# Mutating a nanobody against Methylobacterium TonB

The target was the protein TonB from Methylobacterium.

Target sequence: MSSRLLTHGTVLLGLLLVPWPAQARTGVTPAVRNWLSALVTRIDAVDRTDRRGETRGAAGTVVVRVAIAPDGSVRQAEIESSSGSPGLDRRALRAVRGASPFKPPPAELLAETGVADLSVPVQFGP

Starting nanobody (both chains numbered sequentially): EVQLVESGGGVVQPGGSLRLSCVASRITYPLFMMAWYRQTPGNQRDWLATIFESGRTFYADSVKGRFTVSRDNAKNTVYLQMNSLRPEDTALYYCRDLVLKYWGQGTLVTVSS

In silico complex, binder last:
Amino acid sequence: MSSRLLTHGTVLLGLLLVPWPAQARTGVTPAVRNWLSALVTRIDAVDRTDRRGETRGAAGTVVVRVAIAPDGSVRQAEIESSSGSPGLDRRALRAVRGASPFKPPPAELLAETGVADLSVPVQFGP
Amino acid sequence: EVQLVESGGGVVQPGGSLRLSCVASRITYPLFMMAWYRQTPGNQRDWLATIFESGRTFYADSVKGRFTVSRDNAKNTVYLQMNSLRPEDTALYYCRDLVLKYWGQGTLVTVSS
Repeated sequence: MSSRLLTHGTVLLGLLLVPWPAQARTGVTPAVRNWLSALVTRIDAVDRTDRRGETRGAAGTVVVRVAIAPDGSVRQAEIESSSGSPGLDRRALRAVRGASPFKPPPAELLAETGVADLSVPVQFGP
Repeated sequence: EVQLVESGGGVVQPGGSLRLSCVASRITYPLFMMAWYRQTPGNQRDWLATIFESGRTFYADSVKGRFTVSRDNAKNTVYLQMNSLRPEDTALYYCRDLVLKYWGQGTLVTVSS
């Protein structure tokens, strides 16, 4: 009983060694960093080409929660933190949605839920 | 796996200042997009500020001009300098990794006259 059970416990320790290479406890890898930089740049570019002037001159920051599918398409975009201005909030959502599709997210961002789930600040004005 | 630990909270008078720290451990790569949030009892966590790896910063209107977020990449640390504190700034303050979705445990700030 005791020695054989301890031997089986040793096998479980060996299994713990196997999962280590598969764990992404490493932070934001270079691939993820490059993808995120491109994402931010694309959102900014789409907003700069937005010809709707309804919020021109307005200032504020909106935090958008965005879910991005493996193919780079936006599955969901919603306001996480409102600017206090419905117009700026709509503009932020348009910029994020209009940037769809992004480049496919790196696999590291998909491992937990199957989507890249991000909270992205979008700033308008000074 | 990634761990975020906030510190620097305490009790201050209105008009006072505090500097919060958020130290990240168990990481191999630099932090990319880090944020500060705060929470009052019975409410959701409110976003306050974000800082990118590049140093680019974003602020909620309620704290713009009073709070400054900064980072020290060599120490895997993000800071929140809070000046001109008001009683409504009383809250539990959290740092968050916006990419990997990790939260810190929070540090309490009390502003009372």

All structures and binding outcomes here were computed by a prediction model, and none was measured in an experiment.

## Step 1: p.Tyr29Gln and p.Arg56Ser

With p.Tyr29Gln and p.Arg56Ser, predicted binding declined sharply from the starting design, the first reference. In the binder's CDR1 loop, Tyr29 had lain along target residues Gly27 to Pro30, with a backbone hydrogen bond to target Thr26. Arg56, in CDR2, had only grazed TonB. The mutant could not be placed reliably, leaving the cause uncertain.

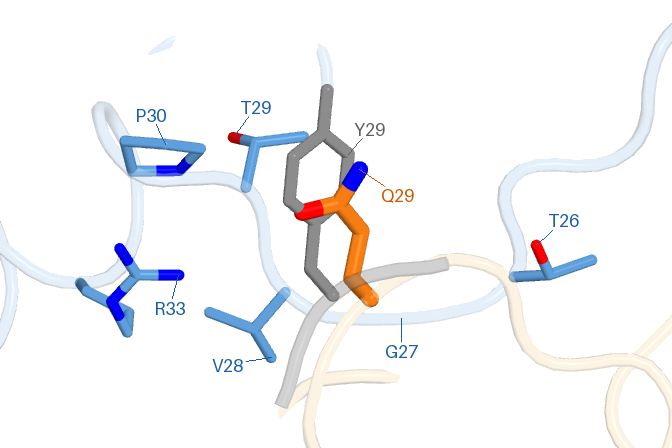
Close-up of p.Tyr29Gln by target Thr26 to Pro30, with the old side chain gray, the new one orange and target residues blue. Throughout, dashed lines are the polar contacts of just the one model drawn; the discussion ignores those that don't recur across predictions.

## Step 2: p.Arg26Leu, p.Thr28Val and p.Tyr29Val

Carrying p.Arg26Leu, p.Thr28Val and p.Tyr29Val, the binder was predicted to underperform the reference. Binder positions 28 and 29 lost their backbone hydrogen bonds to target Thr26, and the short Val29 reached only target Gly27. Position 26 had no stable contact before or after. CDR1's looser hold probably explained the decline.

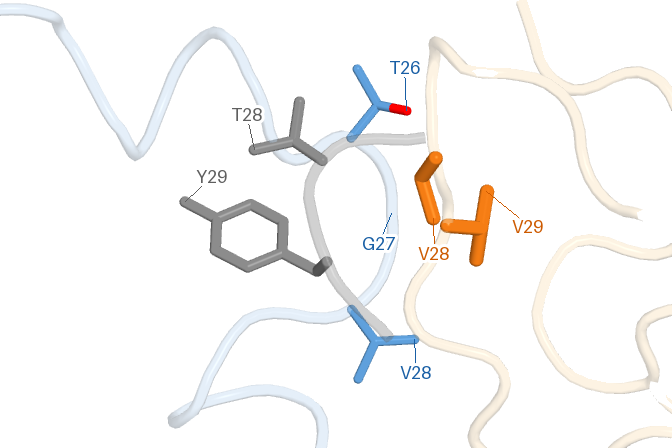
p.Tyr29Val and p.Thr28Val by target Thr26, Gly27 and Val28, with the old binder overlaid on the new pose.

## Step 3: p.Tyr29Glu and p.Pro30Gly

Introducing p.Tyr29Glu and p.Pro30Gly boosted predicted binding, and this design became the reference. Binder Glu29 still lay along the target loop, kept the bond to its Thr26, and added one from its own backbone to target Arg33. Gly30 formed a backbone hydrogen bond with target Val28. Proline lacks an amide hydrogen and restricts the chain, so glycine may have let the backbones pair more closely, though neither mutation was tested alone.

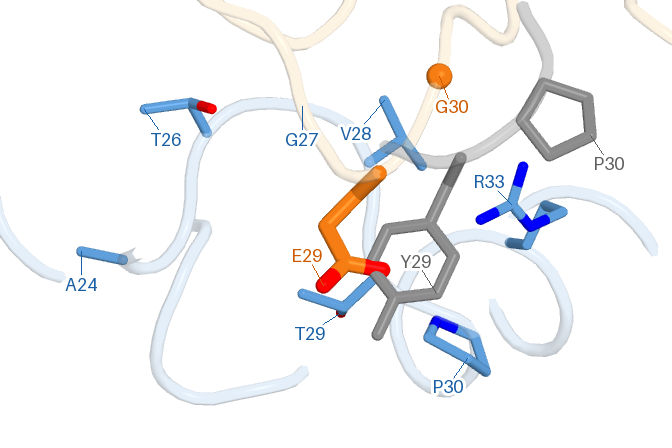
p.Tyr29Glu and p.Pro30Gly by target Thr26 to Pro30 and Arg33.

## Step 4: p.Glu53Val and p.Arg56Lys

Under p.Glu53Val and p.Arg56Lys, modelled binding deteriorated greatly. In the reference, CDR2 residues Glu53 and Arg56 had formed salt bridges with target Arg33 and Asp44, respectively. Uncharged Val53 found no lasting partner, and Lys56 merely brushed target His8. Losing both charge pairs plausibly unseated the loop.

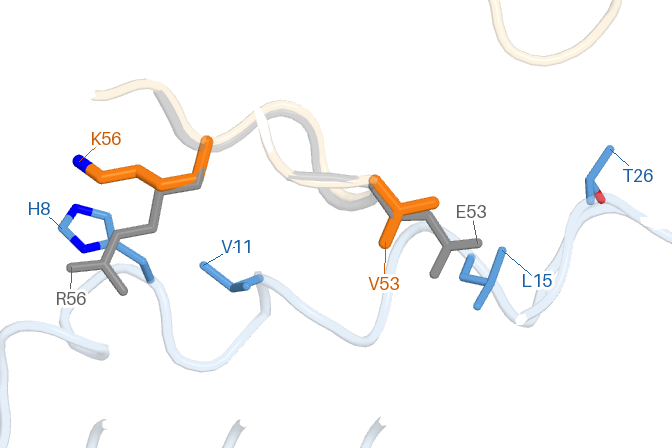
p.Arg56Lys and p.Glu53Val with target His8, Val11, Leu15 and Thr26, the old binder overlaid on the new pose.

## Step 5: p.Ile27Thr and p.Glu53Gln

Predicted binding after p.Ile27Thr and p.Glu53Gln was worse than that of the reference. Binder Thr27 traded isoleucine's contact with target Gly27 for a hydrogen bond to the target Thr26 backbone, while its neighbors lost bonds to that residue. Gln53, similar to glutamate in shape but neutral, gave up the salt bridge to target Arg33. Either loss could have contributed.

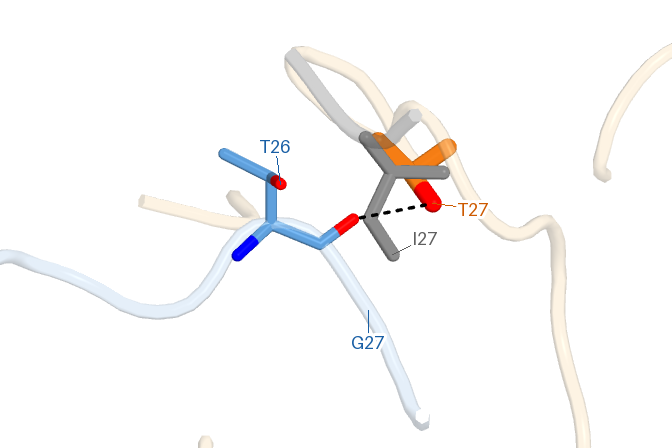
p.Ile27Thr by target Thr26 and Gly27.

## Step 6: p.Thr28Pro and p.Glu53Arg

The binder received p.Thr28Pro and p.Glu53Arg, and the predicted outcome was a steep decline. Binder Thr28 had hydrogen-bonded to target Thr26 through both backbone and hydroxyl, whereas proline has no hydrogen to donate. Arg53 put a positive charge where glutamate had paired with target Arg33. Both seemed chemically unsuitable, but no trustworthy pose emerged to confirm this.

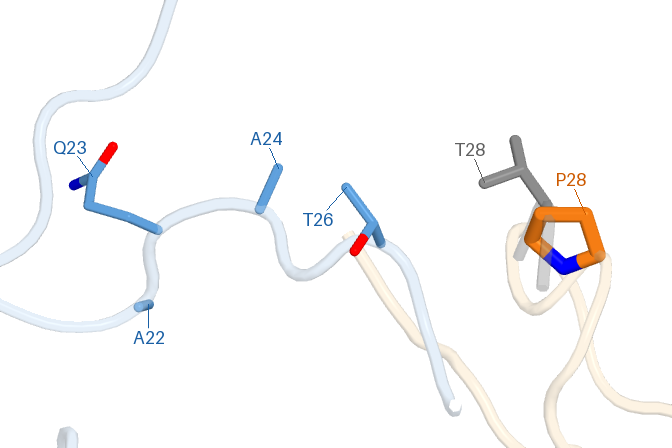
p.Thr28Pro by target Ala22, Gln23, Ala24 and Thr26.

## Step 7: p.Gly30Trp and p.Phe32Trp

With p.Gly30Trp and p.Phe32Trp, the binder fell short of the reference in the prediction. Trp32 touched target Val28, Arg33 and Leu36 just as phenylalanine had, gaining no partner. Trp30 lost glycine's backbone bond to target Val28, and binder residues 28 and 29 also shed hydrogen bonds. The added bulk may have hindered the close approach of CDR1.

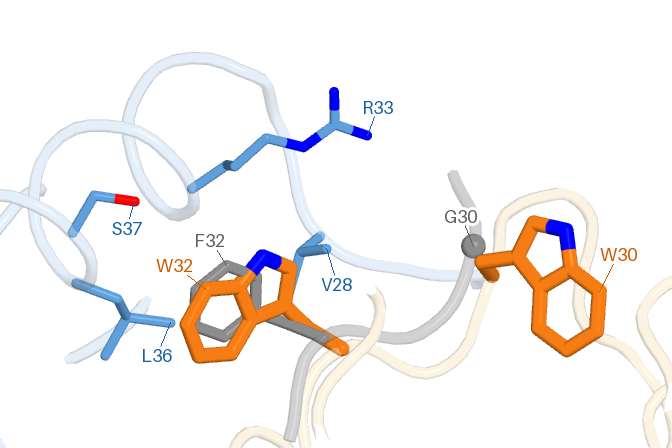
p.Phe32Trp and p.Gly30Trp by target Val28, Arg33 and Leu36.

## Step 8: p.Met33Trp and p.Arg96Ser

Together, p.Met33Trp and p.Arg96Ser strengthened predicted binding, and both passed into the new reference. Binder Met33 had hardly reached TonB, but the broad ring of Trp33 rested against Leu36 and Val40 on a target helix. In CDR3, Ser96 surrendered arginine's salt bridge to target Glu80. The bridge from binder Glu53 to target Arg33 and the backbone bond of binder Gly30 also disappeared. Hydrophobic burial may have outweighed these polar losses.

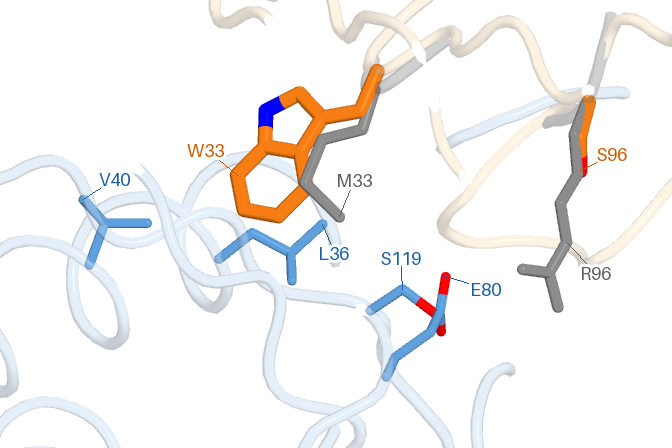
p.Met33Trp and p.Arg96Ser by target Leu36, Val40, Glu80 and Ser119.

## Step 9: p.Asp97Tyr and p.Leu100Ile

Modelled binding weakened with p.Asp97Tyr and p.Leu100Ile. Binder Tyr97, replacing a marginal aspartate, took over Leu100's contacts with target Gly27 and Val28, while Ile100 lay against target Arg65. The pose shifted, and binder Glu29 lost a salt bridge it had been making with target Arg25. The new ring may have displaced useful contacts.

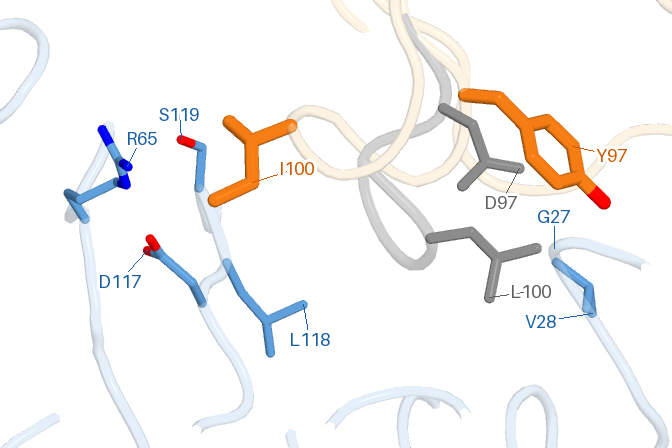
p.Leu100Ile and p.Asp97Tyr by target Gly27, Val28 and Arg65, with the old binder overlaid on the new pose.

## Step 10: p.Glu29Phe and p.Val99Thr

After p.Glu29Phe and p.Val99Thr, predicted binding was poorer than the reference's. In an altered pose, binder Phe29 left the loop around target Thr26 for target Val32, Glu108 and Leu109. Thr99 lost valine's contacts with target Val28 and Leu36. Threonine matches valine in shape, but its hydroxyl probably suited that nonpolar patch less well.

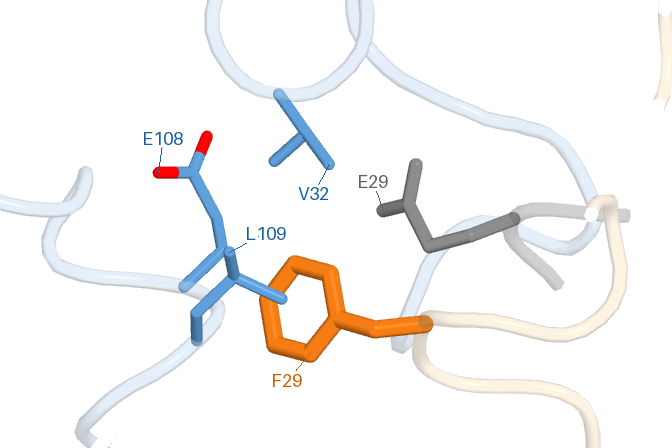
p.Glu29Phe by target Val32, Glu108 and Leu109, with the old binder overlaid on the new pose.

## Step 11: p.Glu29Asp, p.Ser96Arg and p.Val99Ser

The combination of p.Glu29Asp, p.Ser96Arg and p.Val99Ser brought a decline in predicted binding. Binder Asp29 kept the charge but, perhaps being too short, lost the salt bridge to target Arg25 and its backbone bonds. Small, polar Ser99 left target Val28 and Leu36. The restored Arg96 hydrogen-bonded to target Ser119 without regaining its salt bridge.

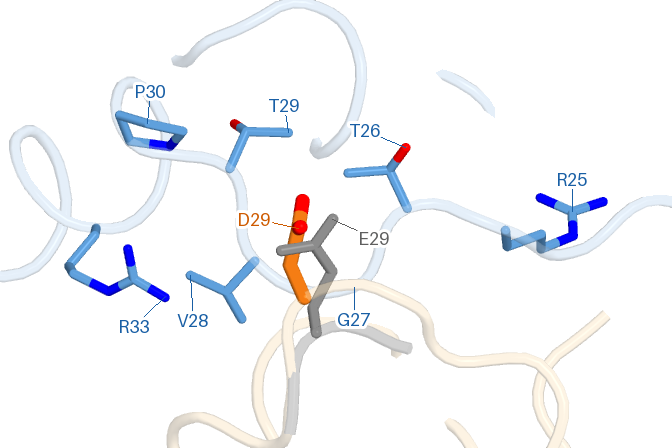
p.Glu29Asp by target Arg25 to Pro30 and Arg33.

## Step 12: p.Thr57Leu and p.Asp97Ser

Bearing p.Thr57Leu and p.Asp97Ser, the binder was predicted to perform about like the reference, which was retained. Binder position 57 skimmed target Gln123 before and after, and Ser97 lost only a faint contact with target Val28. Elsewhere, a salt bridge from binder Lys101 to target Asp117 may have helped offset hydrogen bonds lost by binder Thr28.

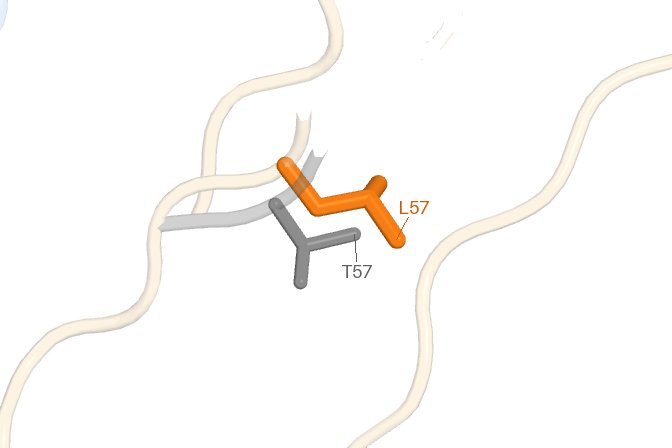
p.Thr57Leu, with no target residue close enough to be drawn.

## Step 13: p.Glu29Leu and p.Val99His

Substituting p.Glu29Leu and p.Val99His severely impaired predicted binding. Binder Leu29 held none of glutamate's contacts. His99 left target Val28 and Leu36, its backbone bonding to target Arg65 instead, and the pose moved. Both CDR1 and CDR3 had lost footholds around target Val28, which could explain the size of the drop.

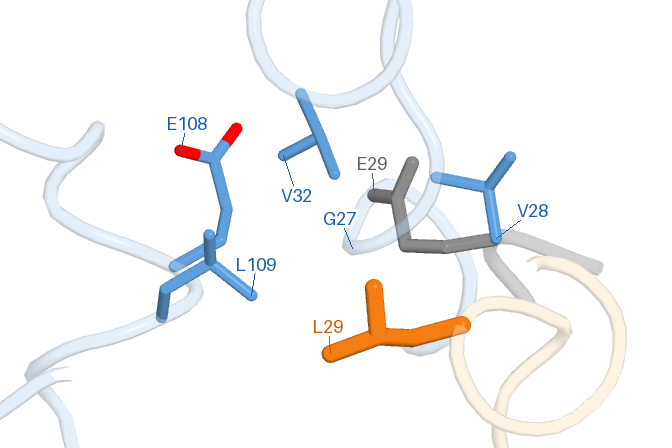
p.Glu29Leu with target Gly27, Val28, Val32 and Leu109, the old binder overlaid on the new pose.

## Step 14: p.Glu29Ser and p.Trp33Met

With p.Glu29Ser and p.Trp33Met, modelled binding deteriorated. Binder Ser29 hydrogen-bonded to the target Val28 backbone but lost target Arg25 and Thr26, while Met33 no longer covered target Leu36 and Val40. In the shifted pose, binder Glu53 regained its salt bridge to target Arg33, apparently too little to compensate.

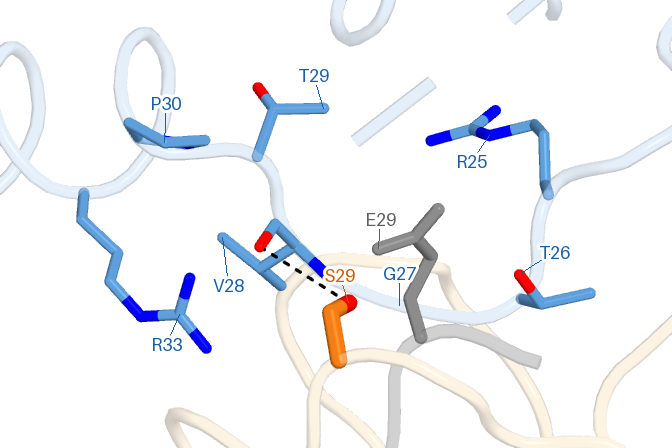
p.Glu29Ser by target Arg25 to Pro30 and Arg33.

## Step 15: p.Phe32Tyr, p.Phe58Tyr and p.Leu98Phe

Predicted binding after p.Phe32Tyr, p.Phe58Tyr and p.Leu98Phe was far below that of the reference. Binder Tyr32 added a hydrogen bond to the target Arg33 backbone, and Tyr58 lost target Thr61. Phe98, replacing a peripheral leucine, reached target Val28, Leu36, Leu109 and Leu118, while binder Leu100 and Lys101 lost contacts. Crowding was possible, but the contacts did not account for so large a decline.

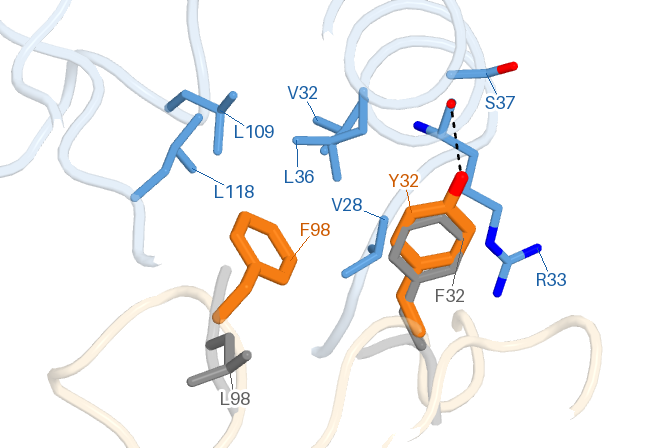
p.Phe32Tyr and p.Leu98Phe by target Val28, Arg33, Leu36, Leu109 and Leu118.

## Step 16: p.Thr28Ser and p.Thr57Pro

The mutations p.Thr28Ser and p.Thr57Pro lowered predicted binding. Binder Ser28 kept threonine's hydrogen bonds to target Thr26 and added to them, and Pro57 lost only a glancing contact with target Gln123. The contacts offered no explanation, although proline might have strained CDR2.

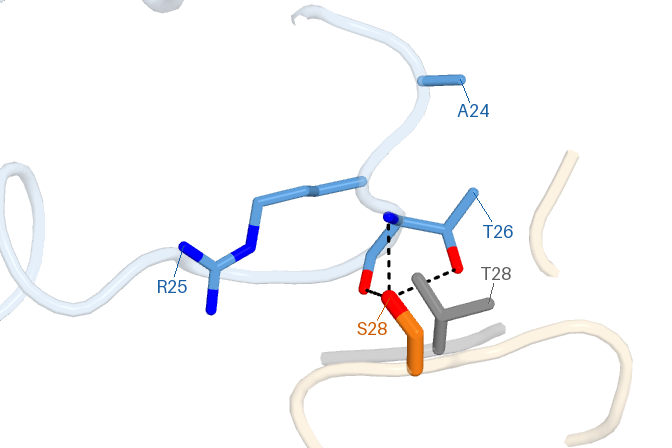
p.Thr28Ser by target Ala24, Arg25 and Thr26.

## Step 17: p.Thr28Leu and p.Asp97Val

With p.Thr28Leu and p.Asp97Val, the binder was predicted to underperform the reference by a wide margin. Binder Leu28 leaned on target Val28 and lost every bond to target Thr26, and neighboring CDR1 contacts went too. Val97 had no persistent contact. Since position 97 had lost its contact harmlessly in step 12, the disruption of CDR1 seemed the likelier cause.

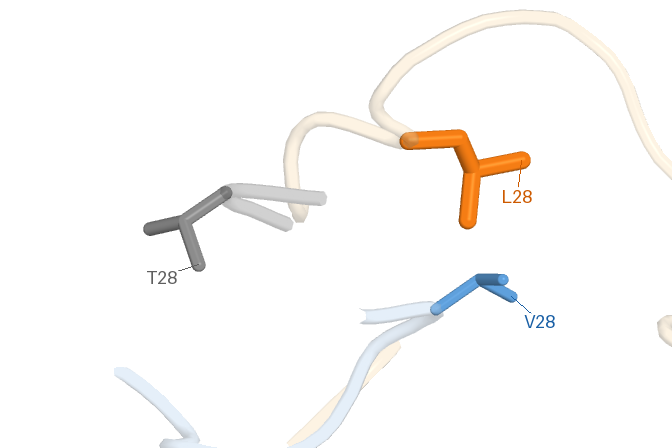
p.Thr28Leu by target Val28, with the old binder overlaid on the new pose.

## Step 18: p.Phe58Ile, p.Leu100Tyr and p.Lys101Arg

Adding p.Phe58Ile, p.Leu100Tyr and p.Lys101Arg enhanced predicted binding, giving a new reference. Binder Ile58 kept target Pro121 and Gln123 but released Thr61. Tyr100 lay against target Val28 and Leu109 and hydrogen-bonded to the target Gly27 backbone. Arg101, longer than lysine, formed a salt bridge with target Glu80 despite the nearby positive charge of target Arg65. Binder Leu98 also paired its backbone with target Ser119. A better seated CDR3 probably outweighed some CDR1 losses, though no single mutation could be credited.

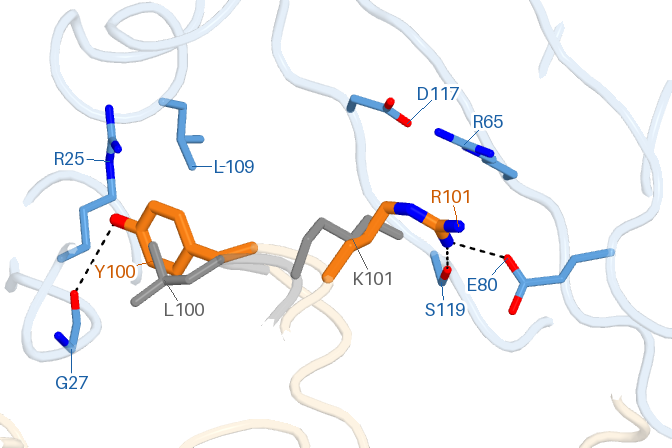
p.Lys101Arg and p.Leu100Tyr by target Gly27, Arg65, Glu80, Leu109 and Ser119.

## Step 19: p.Arg56Lys and p.Tyr102Asn

Modelled binding held roughly steady with p.Arg56Lys and p.Tyr102Asn, and neither was carried forward. Binder Lys56 lost the hydrogen bond that arginine now made with target Gln123, and Asn102 lost tyrosine's slight contact with target Arg25. Both positions appeared peripheral in this design.

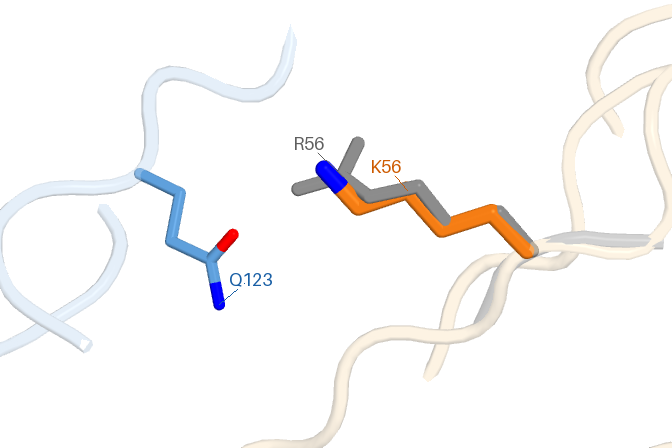
p.Arg56Lys by target Gln123.

## The final design and what TonB favored

The best design came from step 18 and carried p.Tyr29Glu, p.Pro30Gly, p.Met33Trp, p.Phe58Ile, p.Arg96Ser, p.Leu100Tyr and p.Lys101Arg. It was predicted to bind far better than the starting nanobody, with a confidently modelled interface.

Final sequence: EVQLVESGGGVVQPGGSLRLSCVASRITEGLFWMAWYRQTPGNQRDWLATIFESGRTIYADSVKGRFTVSRDNAKNTVYLQMNSLRPEDTALYYCSDLVYRYWGQGTLVTVSS

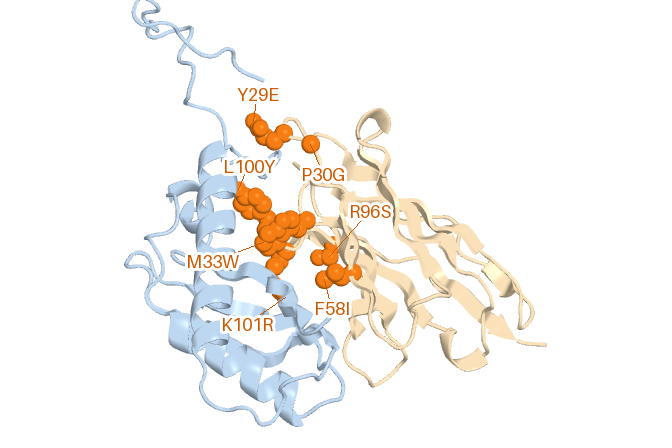
The whole final complex, with TonB pale blue, the binder pale orange and side chains that differ from the start as orange spheres.

The predictions favored a binder that held three parts of TonB. Along the target loop from Thr26 to Val28, they favored close backbone pairing, with threonine at binder position 28, glutamate at 29 and glycine at 30. Over the nonpolar patch of target Val28, Leu36, Val40 and Leu109, they favored the hydrophobic binder residues Phe32, Trp33 and Val99, with Tyr100 supplying both a ring and a hydrogen bond. On the target strands, binder Arg101 paired with Glu80 and binder Leu98 with the Ser119 backbone. Binder Phe52 and Ile58 covered target Pro121, while framework residues Tyr37 and Trp47 met target Glu80 and Val63, respectively.

The predictions disfavored designs that replaced binder Thr28, Glu29 or Glu53, put polar residues at 99, or added bulk at 30, 32, 97 or 98. Because mutations always came in groups, these preferences remained inferences. New contacts tended to accompany better predicted binding when the binder also kept its hold on the Thr26 loop and the nonpolar patch of TonB.